The target is a DUF6881 domain-containing protein from Actinomycetes.

Target sequence: MEYIRVDWIHELEDEPVTYLSEIGEGRYEIRKVQIFRDGRTEWADAEHETATVGLSEIPFLSLEEIDSQSEFVSSLISAEDFEQAWIRARES

Starting antibody Fv, numbered sequentially along each chain: VH: EVQLQESGPGLVKPGGSLSLSCAASGFTFSRRGMSWVRQTPERGLEWVAYIGKRGITTYAPSTVKGRFTVSRDNAKNTLYLQMNSLTSEDTAVYYCAAKADTPFLPLYYWGQGTLVTVSS VL: DIQMTQSPASLSASVGDRVTITCRASENIYNDLAWYQQKPGKSPKLLVYNAVFLNEGVPSRFSGSGSGTDFSLTISSLQPEDFATYYCQHHDSATYTFGSGTKLEIK

All structures and binding outcomes described here are computed predictions, and none comes from an experiment.

## Variant 1: VH Arg54

Mutating VH Arg54 to Ile, in CDR-H2, is predicted to be neutral. Ile keeps the backbone hydrogen bond and packing with target Asp14, but gives up packing on Thr52 and a salt bridge with Glu42. It also removes a positive charge near target Arg40, which may offset those losses. The starting design remains the current lead.

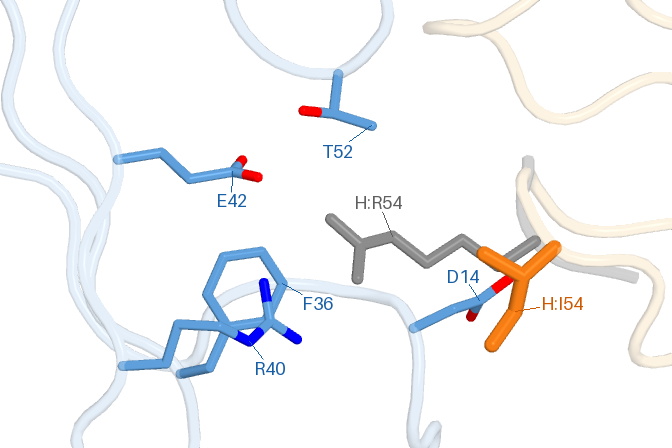
VH Arg54 to Ile beside target Asp14, Arg40, Glu42 and Thr52, with the old side chain gray, the new one orange and target residues blue. Only one of the repeated predictions is pictured each time, with dashes for its possible hydrogen bonds; the text follows the consensus of the predictions, so the two can differ.

## Variant 2: VH Phe104 and VL Asp32

With VH Phe104 to Glu and VL Asp32 to Gly, predicted binding is weaker. In CDR-H3, Phe104 fills a hydrophobic pocket formed by target Val6, Phe60, Leu61, Ile66 and Phe72. Glu packs only on Leu61 and Phe72, and brings a charge into nonpolar surroundings. In CDR-L1, Gly loses the hydrogen bonds from Asp32 to target Ser70. Either loss could explain the result, and neither mutation is kept.

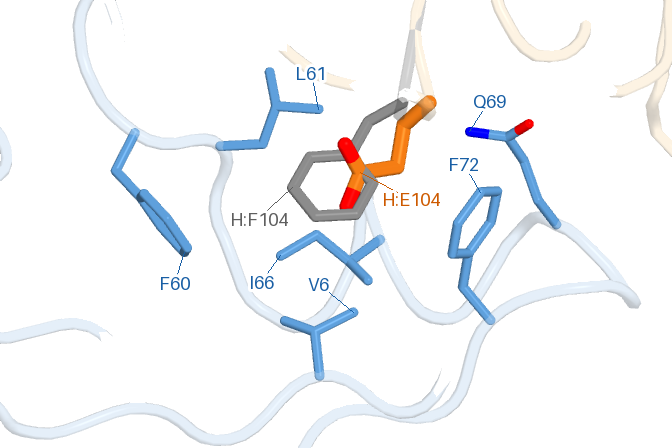
VH Phe104 to Glu among target Val6, Phe60, Leu61, Ile66 and Phe72.

## Variant 3: VH Lys53

VH Lys53 to Arg leaves predicted binding essentially unchanged. Both side chains are long and positively charged, and both pack against target Glu15 and form a salt bridge with it. The exchange appears to add little at this CDR-H2 position, so the current lead stands.

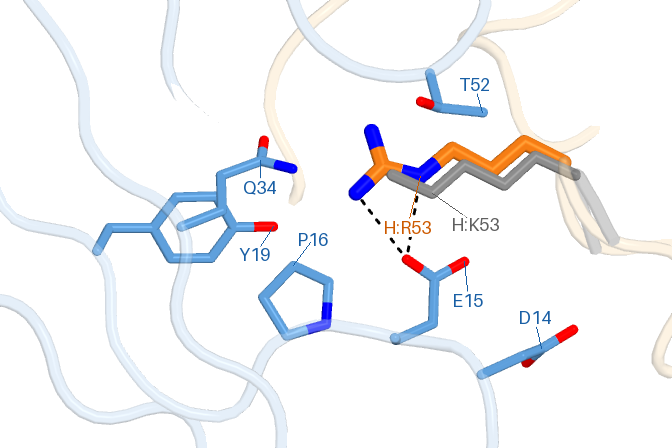
VH Lys53 to Arg near target Glu15, Tyr19 and Gln34.

## Variant 4: VH Thr102

VH Thr102 to Ser, in CDR-H3, is predicted to be neutral. Thr only grazes target Ile58, and Ser makes similarly marginal contact with Ile58 and Leu61. Although neighbouring contacts rearrange, the missing methyl group seems to matter little in this pose. Thr is retained.

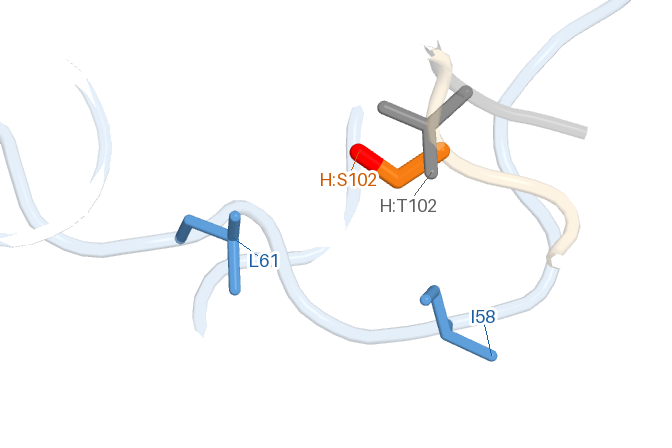
VH Thr102 to Ser beside target Ile58 and Leu61.

## Variant 5: VH Pro103 and VL Asp92

Combining VH Pro103 to Phe with VL Asp92 to His makes predicted binding much stronger. Pro103 rests on target Trp8, Tyr19 and Phe72. Phe reaches into the hydrophobic pocket, packing on Val6, Tyr19, Phe60, Ile66 and Phe72, and its backbone hydrogen-bonds to Gln69, so it largely assumes the role of VH Phe104. In CDR-L3, His removes a negative charge near target Glu71 and hydrogen-bonds to Ser70.

The pose also shifts. VH Thr28 gains hydrogen bonds to target Glu57, VH Arg31 pairs with Glu49, and VH Asp101 no longer sits unfavourably close to Glu57, while VH Lys53 loses its salt bridge with Glu15. Better packing and reduced repulsion are both plausible causes, but their shares cannot be separated. This variant becomes the current lead.

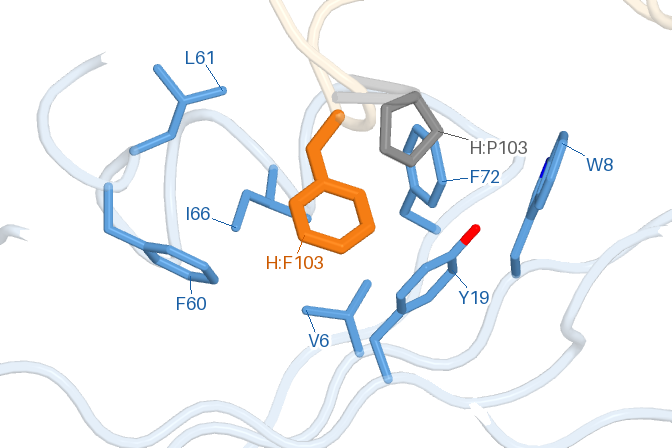
VH Pro103 to Phe among target Val6, Trp8, Tyr19, Phe60, Ile66 and Phe72.

## Variant 6: VH Thr102 and VL Tyr30

Predicted binding is reduced by VH Thr102 to Phe together with VL Tyr30 to Lys. In the current lead, Thr102 packs on target Tyr19. Phe adds Trp8 and Phe72, but the adjacent VH Phe103 loses contact with target Ile66, suggesting that the rings compete for space. Lys30, in CDR-L1, packs on target Ser70 as Tyr does. The pair is not adopted.

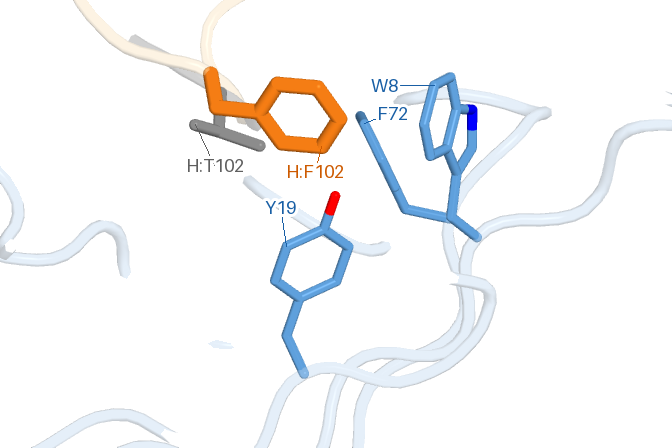
VH Thr102 to Phe with target Trp8, Tyr19 and Phe72.

## Variant 7: VH Thr102

On its own, VH Thr102 to Phe is predicted to be deleterious. The ring spreads across target Val6, Trp8, Tyr19 and Phe72, yet VH Phe103 again loses Ile66, and VL Asn50 stops packing on target Ser68. This mutation is therefore enough to account for the previous result. Added hydrophobic contact apparently does not pay when it unsettles a well-seated neighbour, and Thr102 stays.

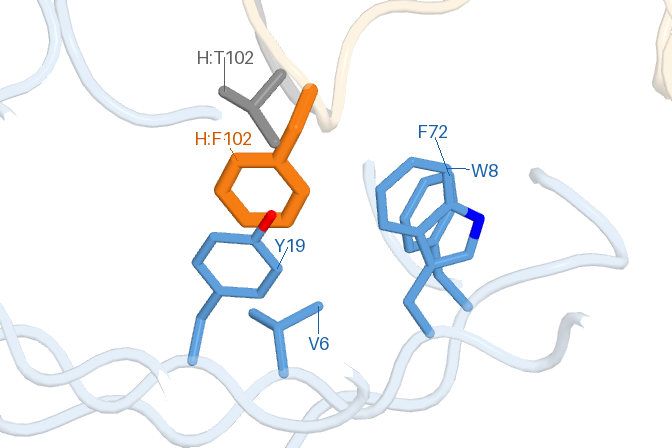
VH Thr102 to Phe with target Val6, Trp8, Tyr19 and Phe72.

## Variant 8: VH Pro106 and VL Phe53

VH Pro106 to Gly, paired with VL Phe53 to Tyr, gives weaker predicted binding. Pro106 only brushes target Gln69, and Gly makes no stable contact, but the exchange may loosen CDR-H3 by freeing its backbone. In CDR-L2, Phe53 packs on target Glu64 and Glu65, whereas Tyr keeps only Glu65. Elsewhere, VH Arg54 loses a salt bridge with target Glu15. The cause is unresolved, and the current lead is unchanged.

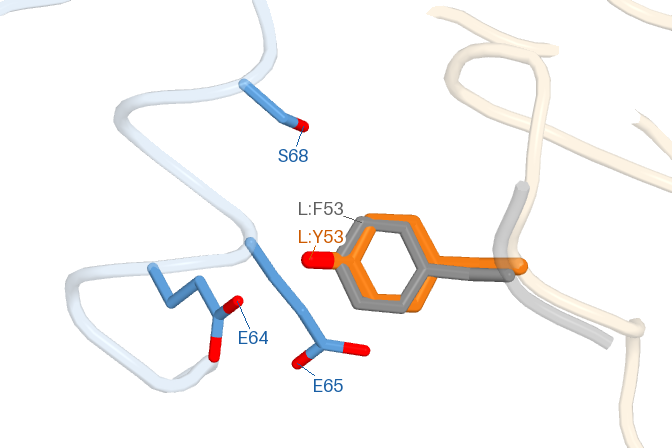
VL Phe53 to Tyr near target Glu64, Glu65 and Ser68.

## Variant 9: VH Phe27 and VH Leu105

The combination of VH Phe27 to Gly and VH Leu105 to Val is predicted to be deleterious. Leu105 packs on target Gln69, Glu71 and Phe72 and forms a backbone hydrogen bond to Gln69. The shorter, β-branched Val retains only Phe72. Phe27 has just a glancing contact with target Glu57, which Gly loses, but removing the ring could also destabilise CDR-H1. Both mutations are set aside.

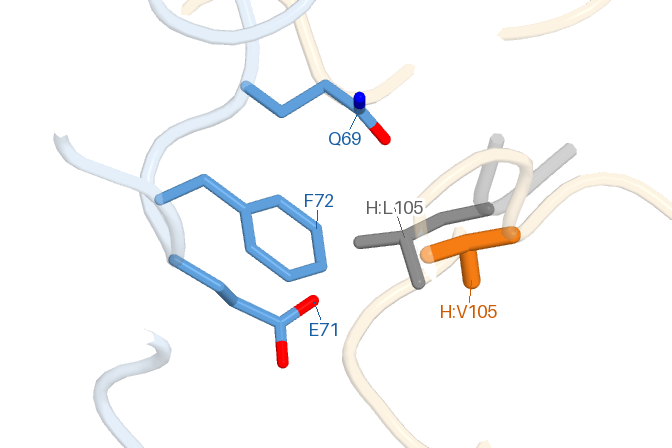
VH Leu105 to Val beside target Gln69, Glu71 and Phe72.

## Variant 10: VH Lys53 and VL Tyr30

With VH Lys53 to Pro and VL Tyr30 to Lys, predicted binding is improved. Lys53 lies only loosely against the target in this pose, and Pro likewise just skims Glu15. Lys30 preserves the packing on target Ser70. VL Ser93 gains a backbone hydrogen bond to target Glu71, while VL His92 loses its bond to Ser70.

These contacts do not clearly explain the gain. Pro may stiffen CDR-H2, and Lys may suit the acidic target, but neither is tested alone. Both are carried forward in the new current lead.

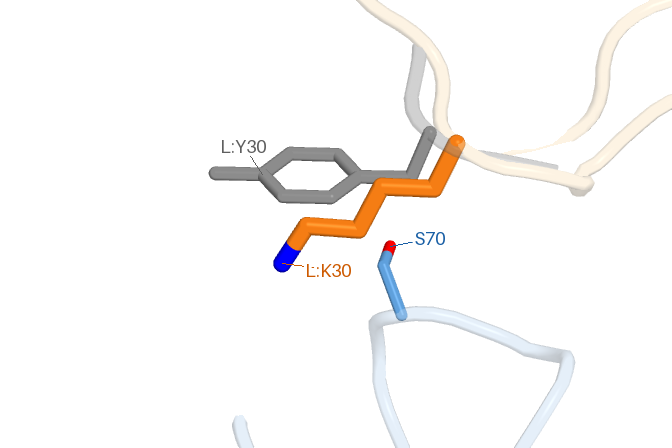
VL Tyr30 to Lys beside target Ser70.

## Variant 11: VL Phe53

VL Phe53 to Gly is predicted to be beneficial. Phe packs against Glu64 and Glu65, at the start of a short target helix, whereas Gly has no lasting contact and nothing is gained elsewhere. The contacts alone do not account for the result. One possibility is that a bulky ring is a poor neighbour for carboxylates that prefer to stay hydrated. Gly53 joins the current lead.

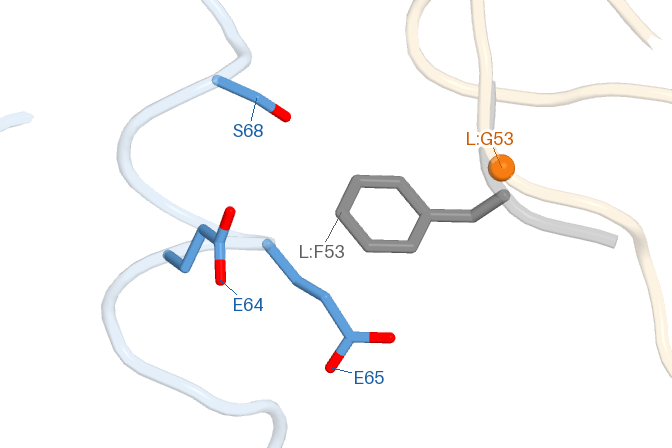
VL Phe53 to Gly near target Glu64, Glu65 and Ser68.

## Variant 12: VH Arg54 and VL Ser93

Predicted binding is about the same after VH Arg54 to Tyr and VL Ser93 to Val. Arg54 forms salt bridges with target Glu15 and Glu42. Tyr trades these for hydrogen bonds to Gln34 and Glu42, while still packing on Pro16 and Phe36 and bonding to the Thr52 backbone. Val93 keeps the backbone hydrogen bond to target Glu71 and adds packing on His10, Leu12 and Glu71. Gains and losses may balance, and the current lead stands.

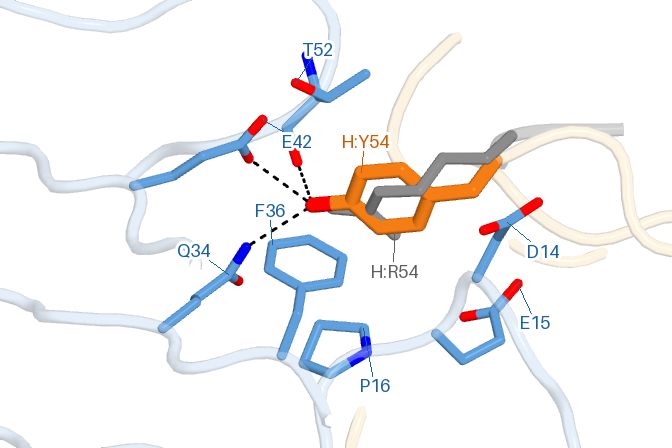
VH Arg54 to Tyr among target Glu15, Pro16, Gln34, Phe36, Glu42 and Thr52.

## Variant 13: VH Pro53 and VH Leu105

VH Pro53 to Tyr and VH Leu105 to Tyr are together predicted to be strongly deleterious. Tyr53 hydrogen-bonds to target Gln34 and packs on Thr52, but VH Arg31 loses its packing on target Ala51 and Thr52, as though displaced. Tyr105, like Val before it, keeps only target Phe72 and loses the hydrogen bond to Gln69. Either ring may be too large for its site, and neither is retained.

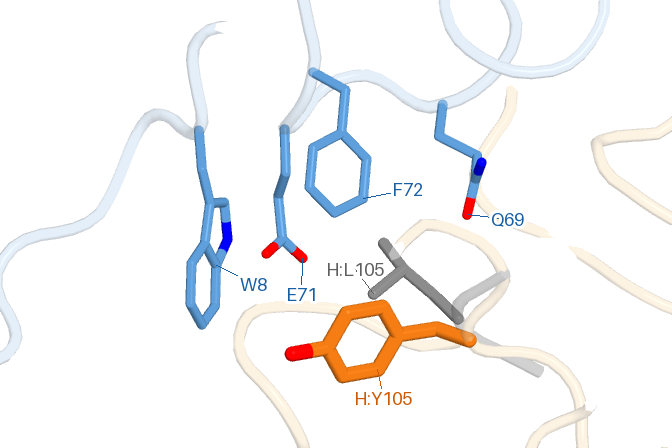
VH Leu105 to Tyr with target Trp8, Gln69, Glu71 and Phe72.

## Variant 14: VH Ile56 and VH Phe103

When VH Ile56 to Arg accompanies VH Phe103 to Pro, predicted binding is much weaker. Ile56 lies along target Leu12, Glu13 and Asp14. Arg keeps only Leu12 and forms no salt bridge, despite the nearby acids. Pro103 returns to target Trp8, Tyr19 and Phe72 and loses the backbone hydrogen bond to Gln69. VH Phe104 reoccupies the pocket, evidently without rescuing the design. The result is consistent with an important role for Phe103, although Arg56 may contribute, and both mutations are discarded.

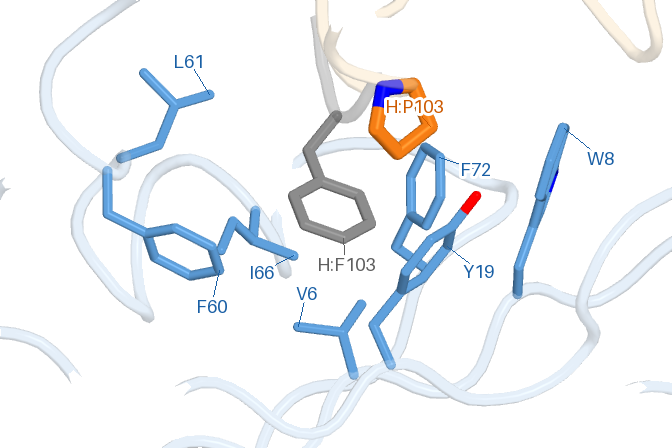
VH Phe103 to Pro among target Val6, Trp8, Tyr19, Phe60, Ile66 and Phe72.

## Variant 15: VL Asn50

VL Asn50 to Val reduces predicted binding. The amide of this CDR-L2 residue hydrogen-bonds to target Ser68 and the Glu65 backbone, and packs on Ser68 and Gln69. Val is similar in size but has no polar group, and retains only the Gln69 packing. The lost hydrogen bonds are the likely cause, so Asn50 stays.

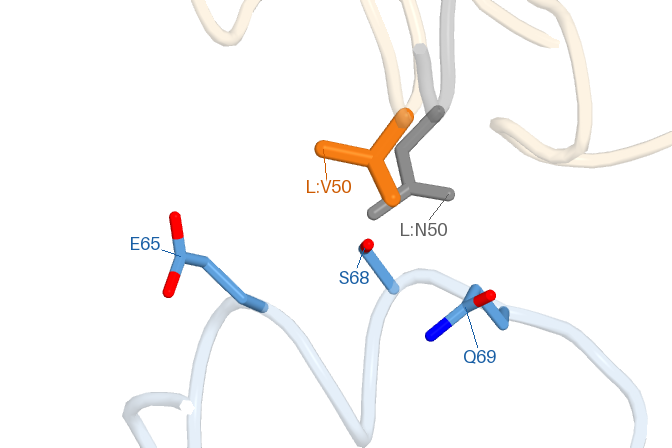
VL Asn50 to Val beside target Glu65, Ser68 and Gln69.

## Variant 16: VH Leu105 and VL Asp32

Predicted binding is weaker with VH Leu105 to Val and VL Asp32 to Asn. Val again loses target Gln69 and Glu71, holding only Phe72. Asn32 no longer packs on target Ser70, but keeps its hydrogen bonds there and adds one to Glu71. The recurring losses make Val105 the likelier cause, though it is never tested alone. The current lead is retained.

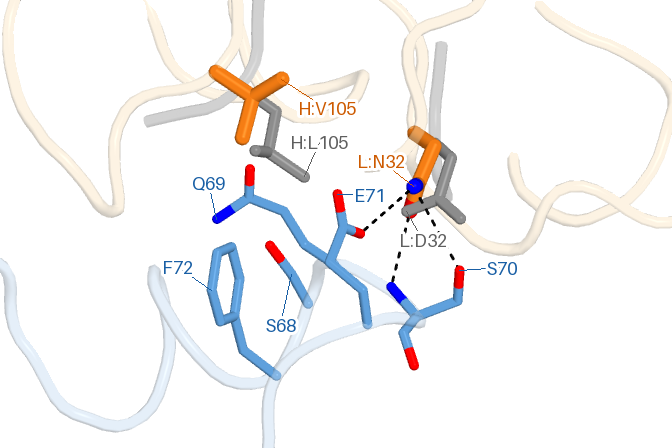
VL Asp32 to Asn and VH Leu105 to Val with target Ser68, Gln69, Ser70, Glu71 and Phe72.

## The final design and the target's preferences

The best design is variant 11, which carries VH Lys53 to Pro, VH Pro103 to Phe, VL Tyr30 to Lys, VL Phe53 to Gly and VL Asp92 to His. Its predicted binding is much stronger than that of the starting design, and its interface is modelled with confidence.

Final sequence: VH: EVQLQESGPGLVKPGGSLSLSCAASGFTFSRRGMSWVRQTPERGLEWVAYIGPRGITTYAPSTVKGRFTVSRDNAKNTLYLQMNSLTSEDTAVYYCAAKADTFFLPLYYWGQGTLVTVSS VL: DIQMTQSPASLSASVGDRVTITCRASENIKNDLAWYQQKPGKSPKLLVYNAVGLNEGVPSRFSGSGSGTDFSLTISSLQPEDFATYYCQHHHSATYTFGSGTKLEIK

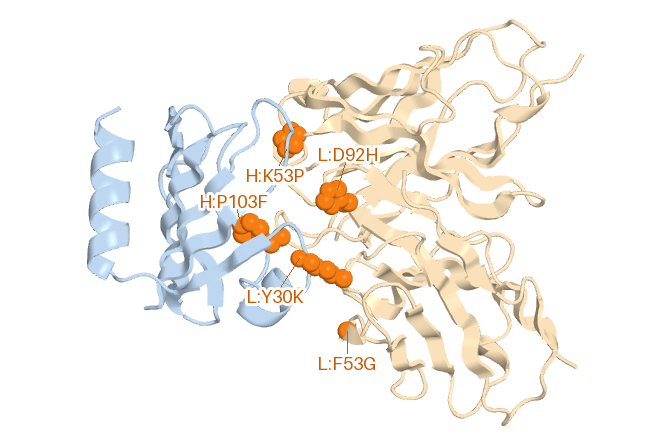
The final complex, with the target pale blue, the binder pale orange and side chains that differ from the start as orange spheres.

The predictions favour an aromatic anchor, Phe at VH 103, in the pocket of target Val6, Tyr19, Phe60, Ile66 and Phe72, flanked by a small residue at VH 102 and Leu at VH 105. Around it they favour hydrogen-bonding side chains, with VL Asn50 facing target Glu65 and Ser68, and VL Asp32 facing Ser70. VH Thr28, Arg31 and Arg32 complement the acidic stretch containing target Glu49 and Glu57, though they are never varied. VH Ile56 covers target Leu12 to Asp14, while VH 54 appears tolerant of different chemistry.

The predictions disfavour a ring at VH 102, a nonpolar replacement at VL 50, and Phe relative to Gly at VL 53. On the weaker evidence of paired mutations, they also argue against charge in the hydrophobic pocket, Val or Tyr at VH 105, and an acidic residue at VL 92 near target Glu71.